# A nanobody against a Planctomycetales STAS domain

An arginine on a loop between helices is the landmark of this site on a STAS domain-containing protein from Planctomycetales. The starting nanobody (VHH) meets it with framework residues, while its CDR loops lie against the neighboring helices.

Target sequence: MSSADEQLKIYAVGKRTVLGFGGQEILGQTSVAEYRDHLLSLIEEHAAETVAFDLSGIAVIPSGMLGLLASLREHDVAVELFNLSDDIREVLAITRLDELLKVCDGPALAESDGEPSSGTDS

Starting nanobody: QVQLQESGGGLVQAGGSLRLSCAASGTINIDTLPGWYRQAPGKERELVAGIFVTGSTFYADSVKSRFTISRDNAKNTVYLQMNSLKPEDTAVYYCAALDFDKGIEAYWGQGTQVTVSS

Structure prediction before any mutation:
Amino acid sequence: MSSADEQLKIYAVGKRTVLGFGGQEILGQTSVAEYRDHLLSLIEEHAAETVAFDLSGIAVIPSGMLGLLASLREHDVAVELFNLSDDIREVLAITRLDELLKVCDGPALAESDGEPSSGTDS
Amino acid sequence: QVQLQESGGGLVQAGGSLRLSCAASGTINIDTLPGWYRQAPGKERELVAGIFVTGSTFYADSVKSRFTISRDNAKNTVYLQMNSLKPEDTAVYYCAALDFDKGIEAYWGQGTQVTVSS
Repeated sequence: MSSADEQLKIYAVGKRTVLGFGGQEILGQTSVAEYRDHLLSLIEEHAAETVAFDLSGIAVIPSGMLGLLASLREHDVAVELFNLSDDIREVLAITRLDELLKVCDGPALAESDGEPSSGTDS
Repeated sequence: QVQLQESGGGLVQAGGSLRLSCAASGTINIDTLPGWYRQAPGKERELVAGIFVTGSTFYADSVKSRFTISRDNAKNTVYLQMNSLKPEDTAVYYCAALDFDKGIEAYWGQGTQVTVSS
């Protein structure tokens, strides 16, 4: 079990996989390579087409992590970012990585929460 | 503190290739994101490609599979191989080194013109 398994929280799985850091700052204790391996494993295991990241509680993001997030698009995965700090938003705008990573408003789980696809309604 | 100098721009016919180089003076550190950006007349500067210290690369959708970014750490130089060029690739291309230590500093080259004629 890598430390990426401990720091990266899974909020939802499936074609839309929602991940986060539990509101905790990314401290650089886990290498980018360990995050990459874990993320690629999750994407393959759940056949994810979109990976959404809840960045609540994260003030700054290391450049290596930005590179990892952008590189996920090489695996036919859309990357969405939620709950960005003002500083992260500025970094994405200055770098123009907001052209590759979709910056989204609202809660990361709002779309999946609104439709109980377990069959309770229909 | 980084100074950047681009080279390799020019006039090329559609379908052609160019290779841009960006030589950096000063240290490209772990918190620096080298990359290529471009700006066409009347448009905002847009991302083309980047390469992280880890070797991971990323590309704008409009250039994916046609452009390749690479880095030679020994020469402190970043390259952009541009193949299958289209008239819409016409722009001033800027090398950048984006310092994320606090997420607030960007170092830009002077730009090199790439013109793709149809």

All structures are computed, and each mutation's effect is inferred from those predictions, not measured. Numbering is sequential along each chain, not an antibody scheme. Mutations are always in the nanobody, and the residues they contact belong to the target. Each variant is built on and compared with the best so far, the working design.

## The surfaces around target Ile94 and Ala70

In CDR3, p.Leu98Arg replaces a leucine that rests on the target's Thr95. The calculation disfavors it. No reliable pose emerges, so the contacts offer no explanation, though a long, charged side chain may be hard to accommodate here.

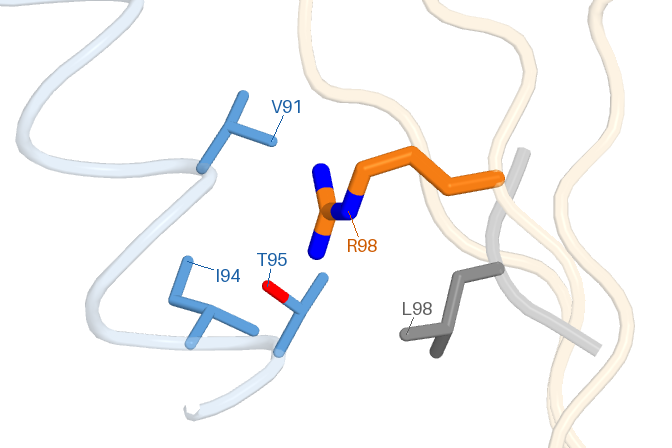
p.Leu98Arg near Val91, Ile94 and Thr95, with the old side chain gray, the new one orange and target residues blue. Throughout, dashed lines are the polar contacts of just the one model drawn; the description keeps to bonds found in a majority of the models.

The CDR2 mutation p.Phe58Val removes a ring lying against the target's Ala70, Leu97 and Leu100. Predicted binding is improved, and the variant becomes the working design. Valine keeps Ala70 and Leu100 but gives up Leu97, suggesting that a compact hydrophobic group fits better.

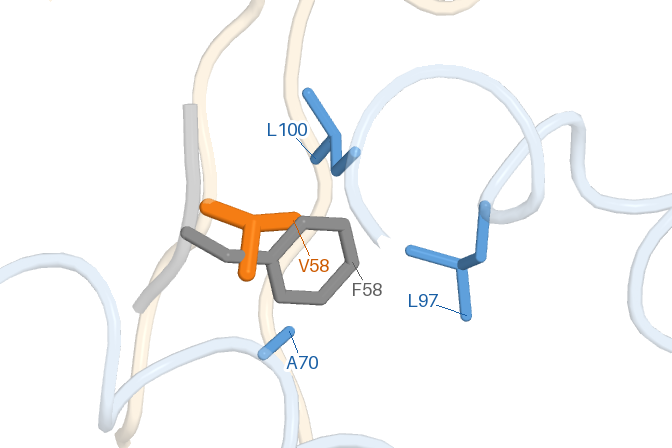
p.Phe58Val with target Ala70, Leu97 and Leu100.

With p.Ile104Arg, CDR3 trades an isoleucine that touches the target's Glu90, Val91 and Ile94. Predicted binding is essentially unchanged, and isoleucine stays. Arginine forms a salt bridge with Glu90 and keeps Ile94, but loses Val91, while nanobody Val58 loses Ala70. The gains and losses may cancel.

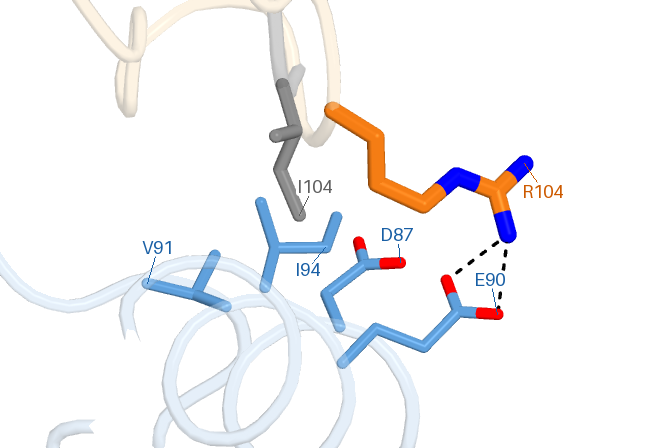
p.Ile104Arg with target Asp87, Glu90, Val91 and Ile94.

Nanobody Leu98, now against both Ile94 and Thr95, is shortened by p.Leu98Ser. The calculation has no real preference, so leucine remains. Serine only grazes those residues, but new contacts from nanobody Phe52 to Leu97 and Ile104 to Asp87 may compensate.

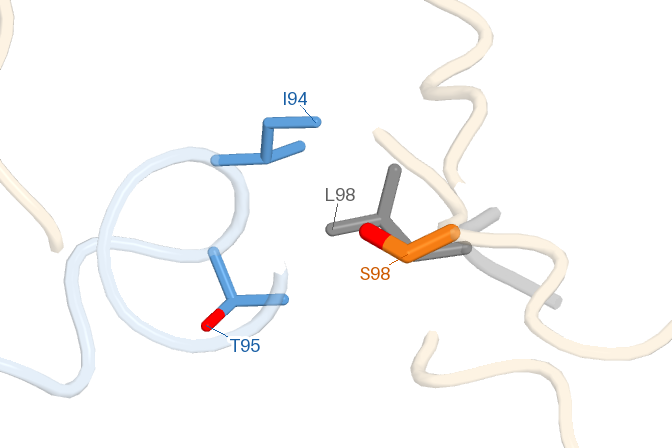
p.Leu98Ser with target Ile94 and Thr95.

The same leucine on Ile94 and Thr95 is exchanged for its isomer in p.Leu98Ile. This is expected to enhance affinity and is carried forward. The partners are identical, so any advantage presumably lies in how a side chain branched near the backbone fits them.

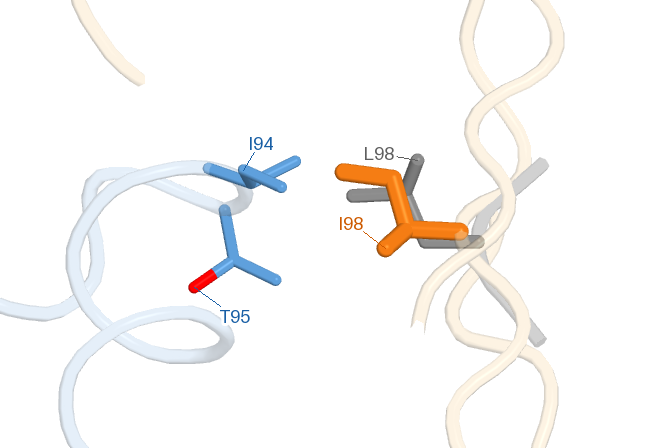
p.Leu98Ile with target Ile94 and Thr95.

## CDR2 and the helix bearing target Gly67

Nanobody Phe52 covers the target's Ser63, Leu66 and Gly67, and p.Phe52Asp puts an acid there. The variant is strongly disfavored by the calculation and is dropped. Aspartate merely brushes Gly64, Gly67 and Leu68, while nanobody Val58 picks up Ser71. Glycine leaves a flat spot on a helix, which probably suits a ring far better than a carboxylate that needs water.

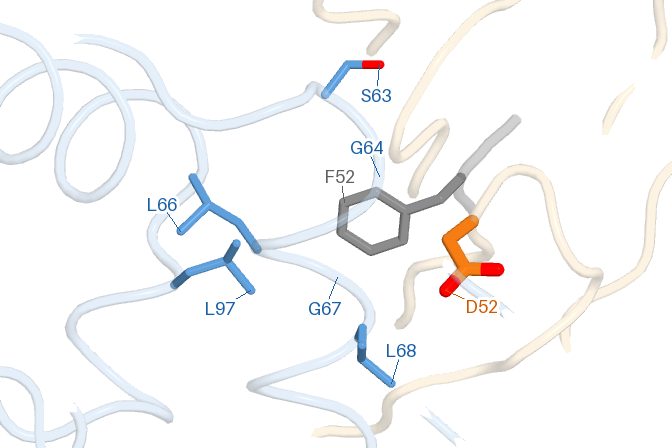
p.Phe52Asp with target Ser63, Gly64, Leu66, Gly67 and Leu68.

Next, p.Phe52Gly removes the side chain from Ser63, Leu66 and Gly67 altogether. Predicted binding is greatly reduced, and phenylalanine stays. Glycine makes no lasting contact, and nanobody Leu33 shifts from Thr95 to Gly67. In the framework, Tyr37 loses Arg96 and Leu47 loses its backbone hydrogen bond to Glu99, so the ring seems to steady the wider interface.

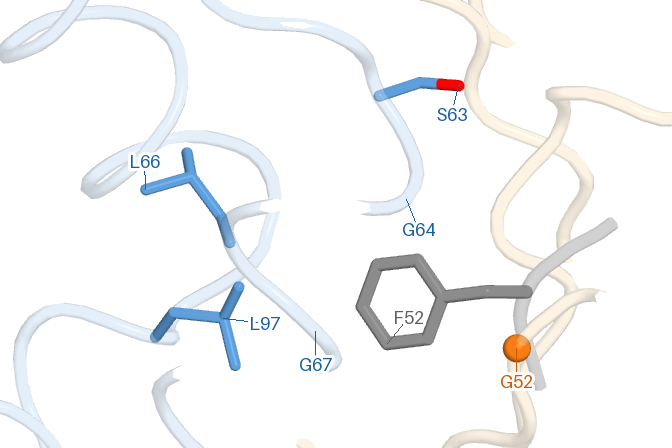
p.Phe52Gly with target Ser63, Leu66, Gly67 and Leu97.

The mutation p.Thr57Ser trims a CDR2 residue with no consistent target contact. It leaves predicted binding about the same and is not adopted. Serine makes only glancing contact with Glu74, so the missing methyl group probably matters little.

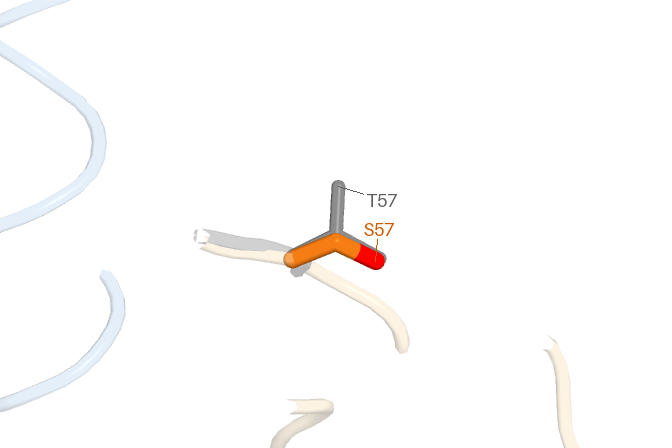
p.Thr57Ser, with no target residue close enough to draw.

Nanobody Val58, seated on Ala70 and Leu100, is lengthened by p.Val58Met. This is expected to reduce affinity, and valine is retained. Methionine keeps both partners and reaches Leu97, as phenylalanine does. Both larger residues trail valine, which suggests that extra bulk crowds this spot.

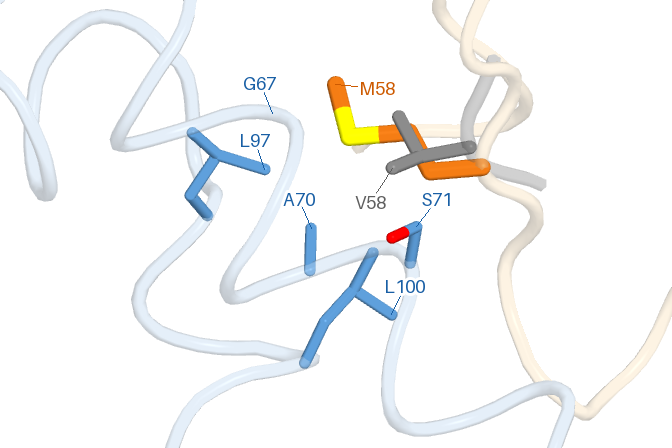
p.Val58Met with target Ala70, Leu97 and Leu100.

## The stretch from target Glu90 to Leu97

In p.Ile104Val, the isoleucine against the target's Glu90, Val91 and Ile94 loses a carbon. The calculation is indifferent, and the working design stands. Valine retains all those partners. Together with the arginine variant, this points to a tolerant position.

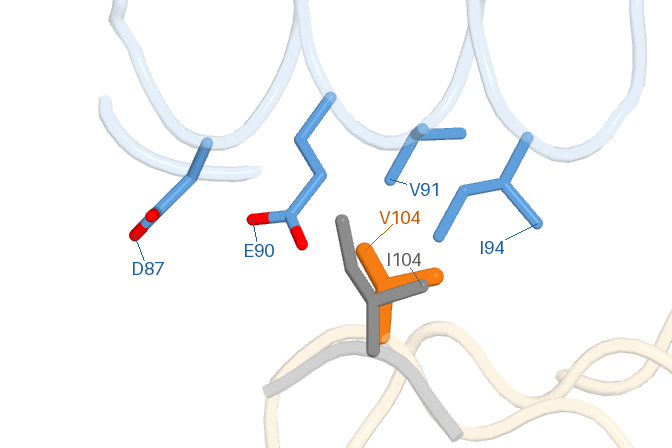
p.Ile104Val with target Glu90, Val91 and Ile94.

In CDR1, p.Leu33Phe replaces a leucine touching the target's Thr95. The calculation favors the mutation, which joins the working design. The ring keeps Thr95 and extends to Leu97. That added hydrophobic cover apparently outweighs losing the salt bridge from nanobody Glu44 to Arg96 and the contact from Phe100 to Leu66.

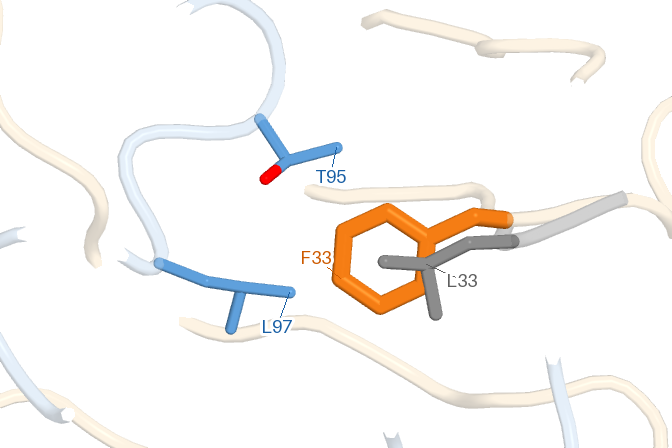
p.Leu33Phe with target Thr95 and Leu97.

That ring on Thr95 and Leu97 gives way to a small branched side chain in p.Phe33Val. Predicted binding is reduced, so phenylalanine remains. Valine holds no stable contact, although the Glu44 bridge and the Phe100 contact both return. Reach appears to matter at this position.

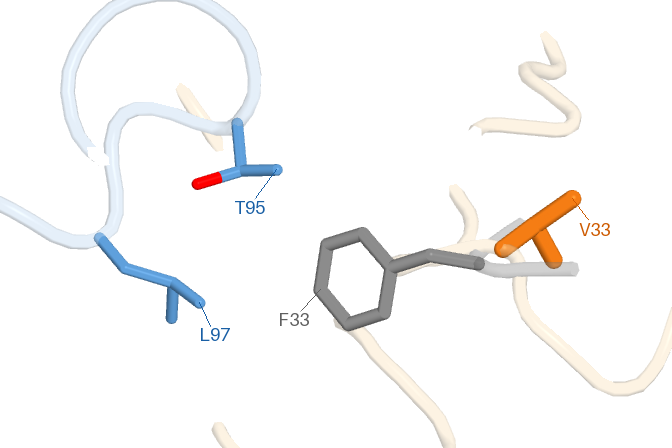
p.Phe33Val with target Thr95 and Leu97.

## The face around target Gly64 and Arg36

Nanobody Phe52 now lies on Leu66, Gly67 and Leu97, and p.Leu is a hydrophobic alternative introduced by p.Phe52Leu. It is expected to reduce affinity sharply and is set aside. Leucine sits on Gly64, Gly67 and Leu68 instead. Nanobody Val58 swaps Leu100 for Ser71, and Glu44 regains Arg96. Hydrophobicity alone seems insufficient without the ring's size and flatness.

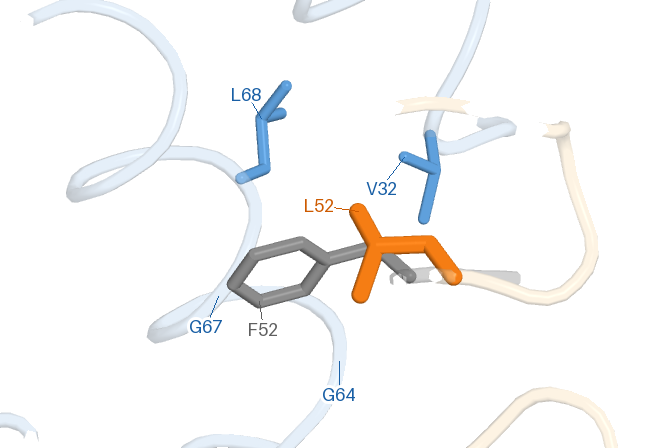
p.Phe52Leu with target Gly64, Gly67 and Leu68, the old nanobody overlaid on the new pose.

The variant p.Phe52Glu + p.Ile98Met alters both the ring on Leu66, Gly67 and Leu97 and the isoleucine on Ile94 and Thr95. The calculation heavily disfavors it, and neither mutation is kept. Glutamate retains only Gly67, whereas methionine keeps both partners. Nanobody Asp31 gains a backbone hydrogen bond with Ser63, and Leu47 loses its own with Glu99. Loss of the ring is the likelier cause, given the other variants at 52, but the effects are not separated.

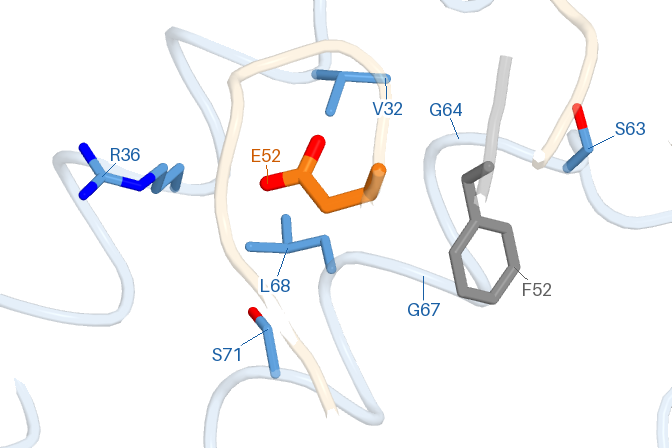
p.Phe52Glu with target Ser63, Gly64, Gly67 and Leu68.

In CDR2, p.Ser56Asp places an acid where serine has no regular partner. Predicted binding is improved, and this becomes the working design. Aspartate forms a salt bridge with the target's Arg36 and touches Gly67 and Ser71, while nanobody Phe100 recovers Leu66. This acid probably helps because it finds an opposite charge without sacrificing hydrophobic packing.

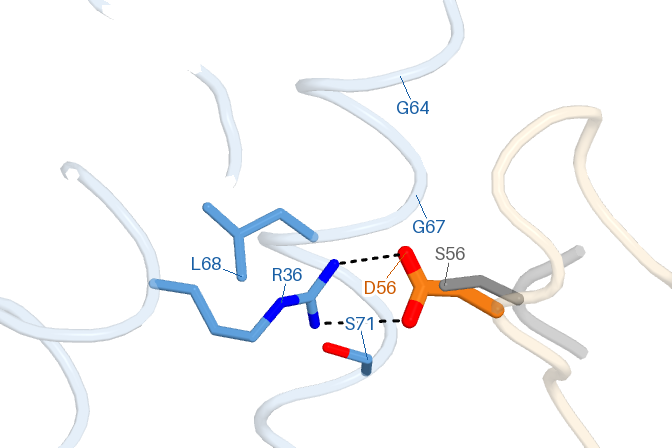
p.Ser56Asp with target Arg36, Gly67 and Ser71.

The pair p.Pro34Thr + p.Thr54Leu changes a CDR1 proline with no settled target contact and a CDR2 threonine on Gly64. Together they are expected to enhance affinity, and both are kept. Thr34 likewise has no partner, Leu54 spans Gly64 and Val32, and nanobody Val53 now meets Ser63. Broader hydrophobic contact or altered backbone flexibility could contribute, but neither mutation is tested alone.

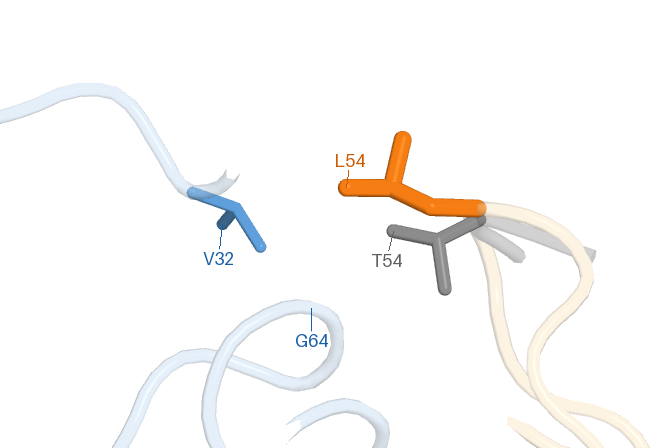
p.Thr54Leu with target Val32 and Gly64.

With p.Thr32Ser, CDR1 changes a threonine that only skims the target's Ser63. Predicted binding is effectively unchanged, so threonine stays. A backbone hydrogen bond to Ser63 appears, but may add little because such polar groups can bond with water instead.

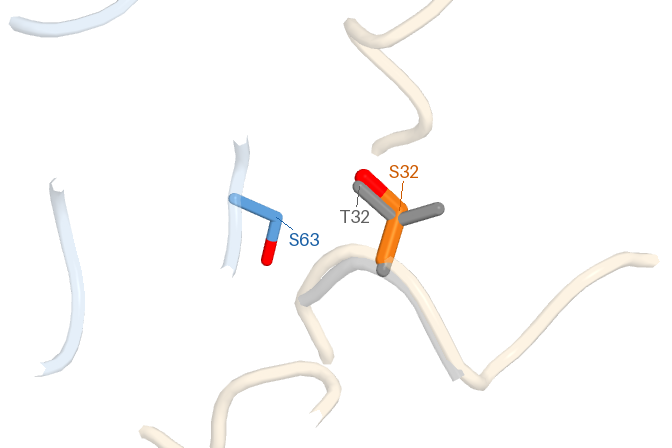
p.Thr32Ser with target Ser63.

## The whole interface

The best design carries p.Leu33Phe + p.Pro34Thr + p.Thr54Leu + p.Ser56Asp + p.Phe58Val + p.Ile98Ile's branched side chain from p.Leu98Ile. Its interface is modelled with confidence, and predicted binding is greatly improved over the start.

Final nanobody: QVQLQESGGGLVQAGGSLRLSCAASGTINIDTFTGWYRQAPGKERELVAGIFVLGDTVYADSVKSRFTISRDNAKNTVYLQMNSLKPEDTAVYYCAAIDFDKGIEAYWGQGTQVTVSS

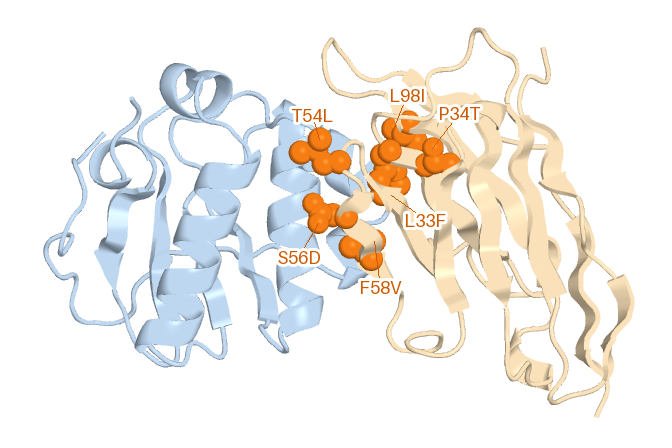
The final complex, with the target pale blue, the nanobody pale orange and side chains that differ from the start as orange spheres.

The predictions favor a hydrophobic center with well-matched shapes. Nanobody position 52 calls for phenylalanine over the target's Leu66, Gly67 and Leu97, and position 33 for a ring reaching Thr95 and Leu97. Compact, branched side chains suit the flanks: valine at 58 against Ala70 and Leu100, and isoleucine at 98 against Ile94 and Thr95. At the edge, aspartate at 56 pairs with Arg36, and leucine at 54 is favored together with threonine at 34.

Unvaried nanobody residues complete the modelled interface: Tyr37, Glu44, Arg45 and Leu47 around the target's Arg96, Tyr59 and Asp61 at Arg73, and Phe100 on Ser63, Leu66 and Val91. Positions 32, 57 and 104 tolerate the substitutions tried. The calculations argue against giving up the ring at 52, shrinking 33, enlarging 58 or putting arginine at 98.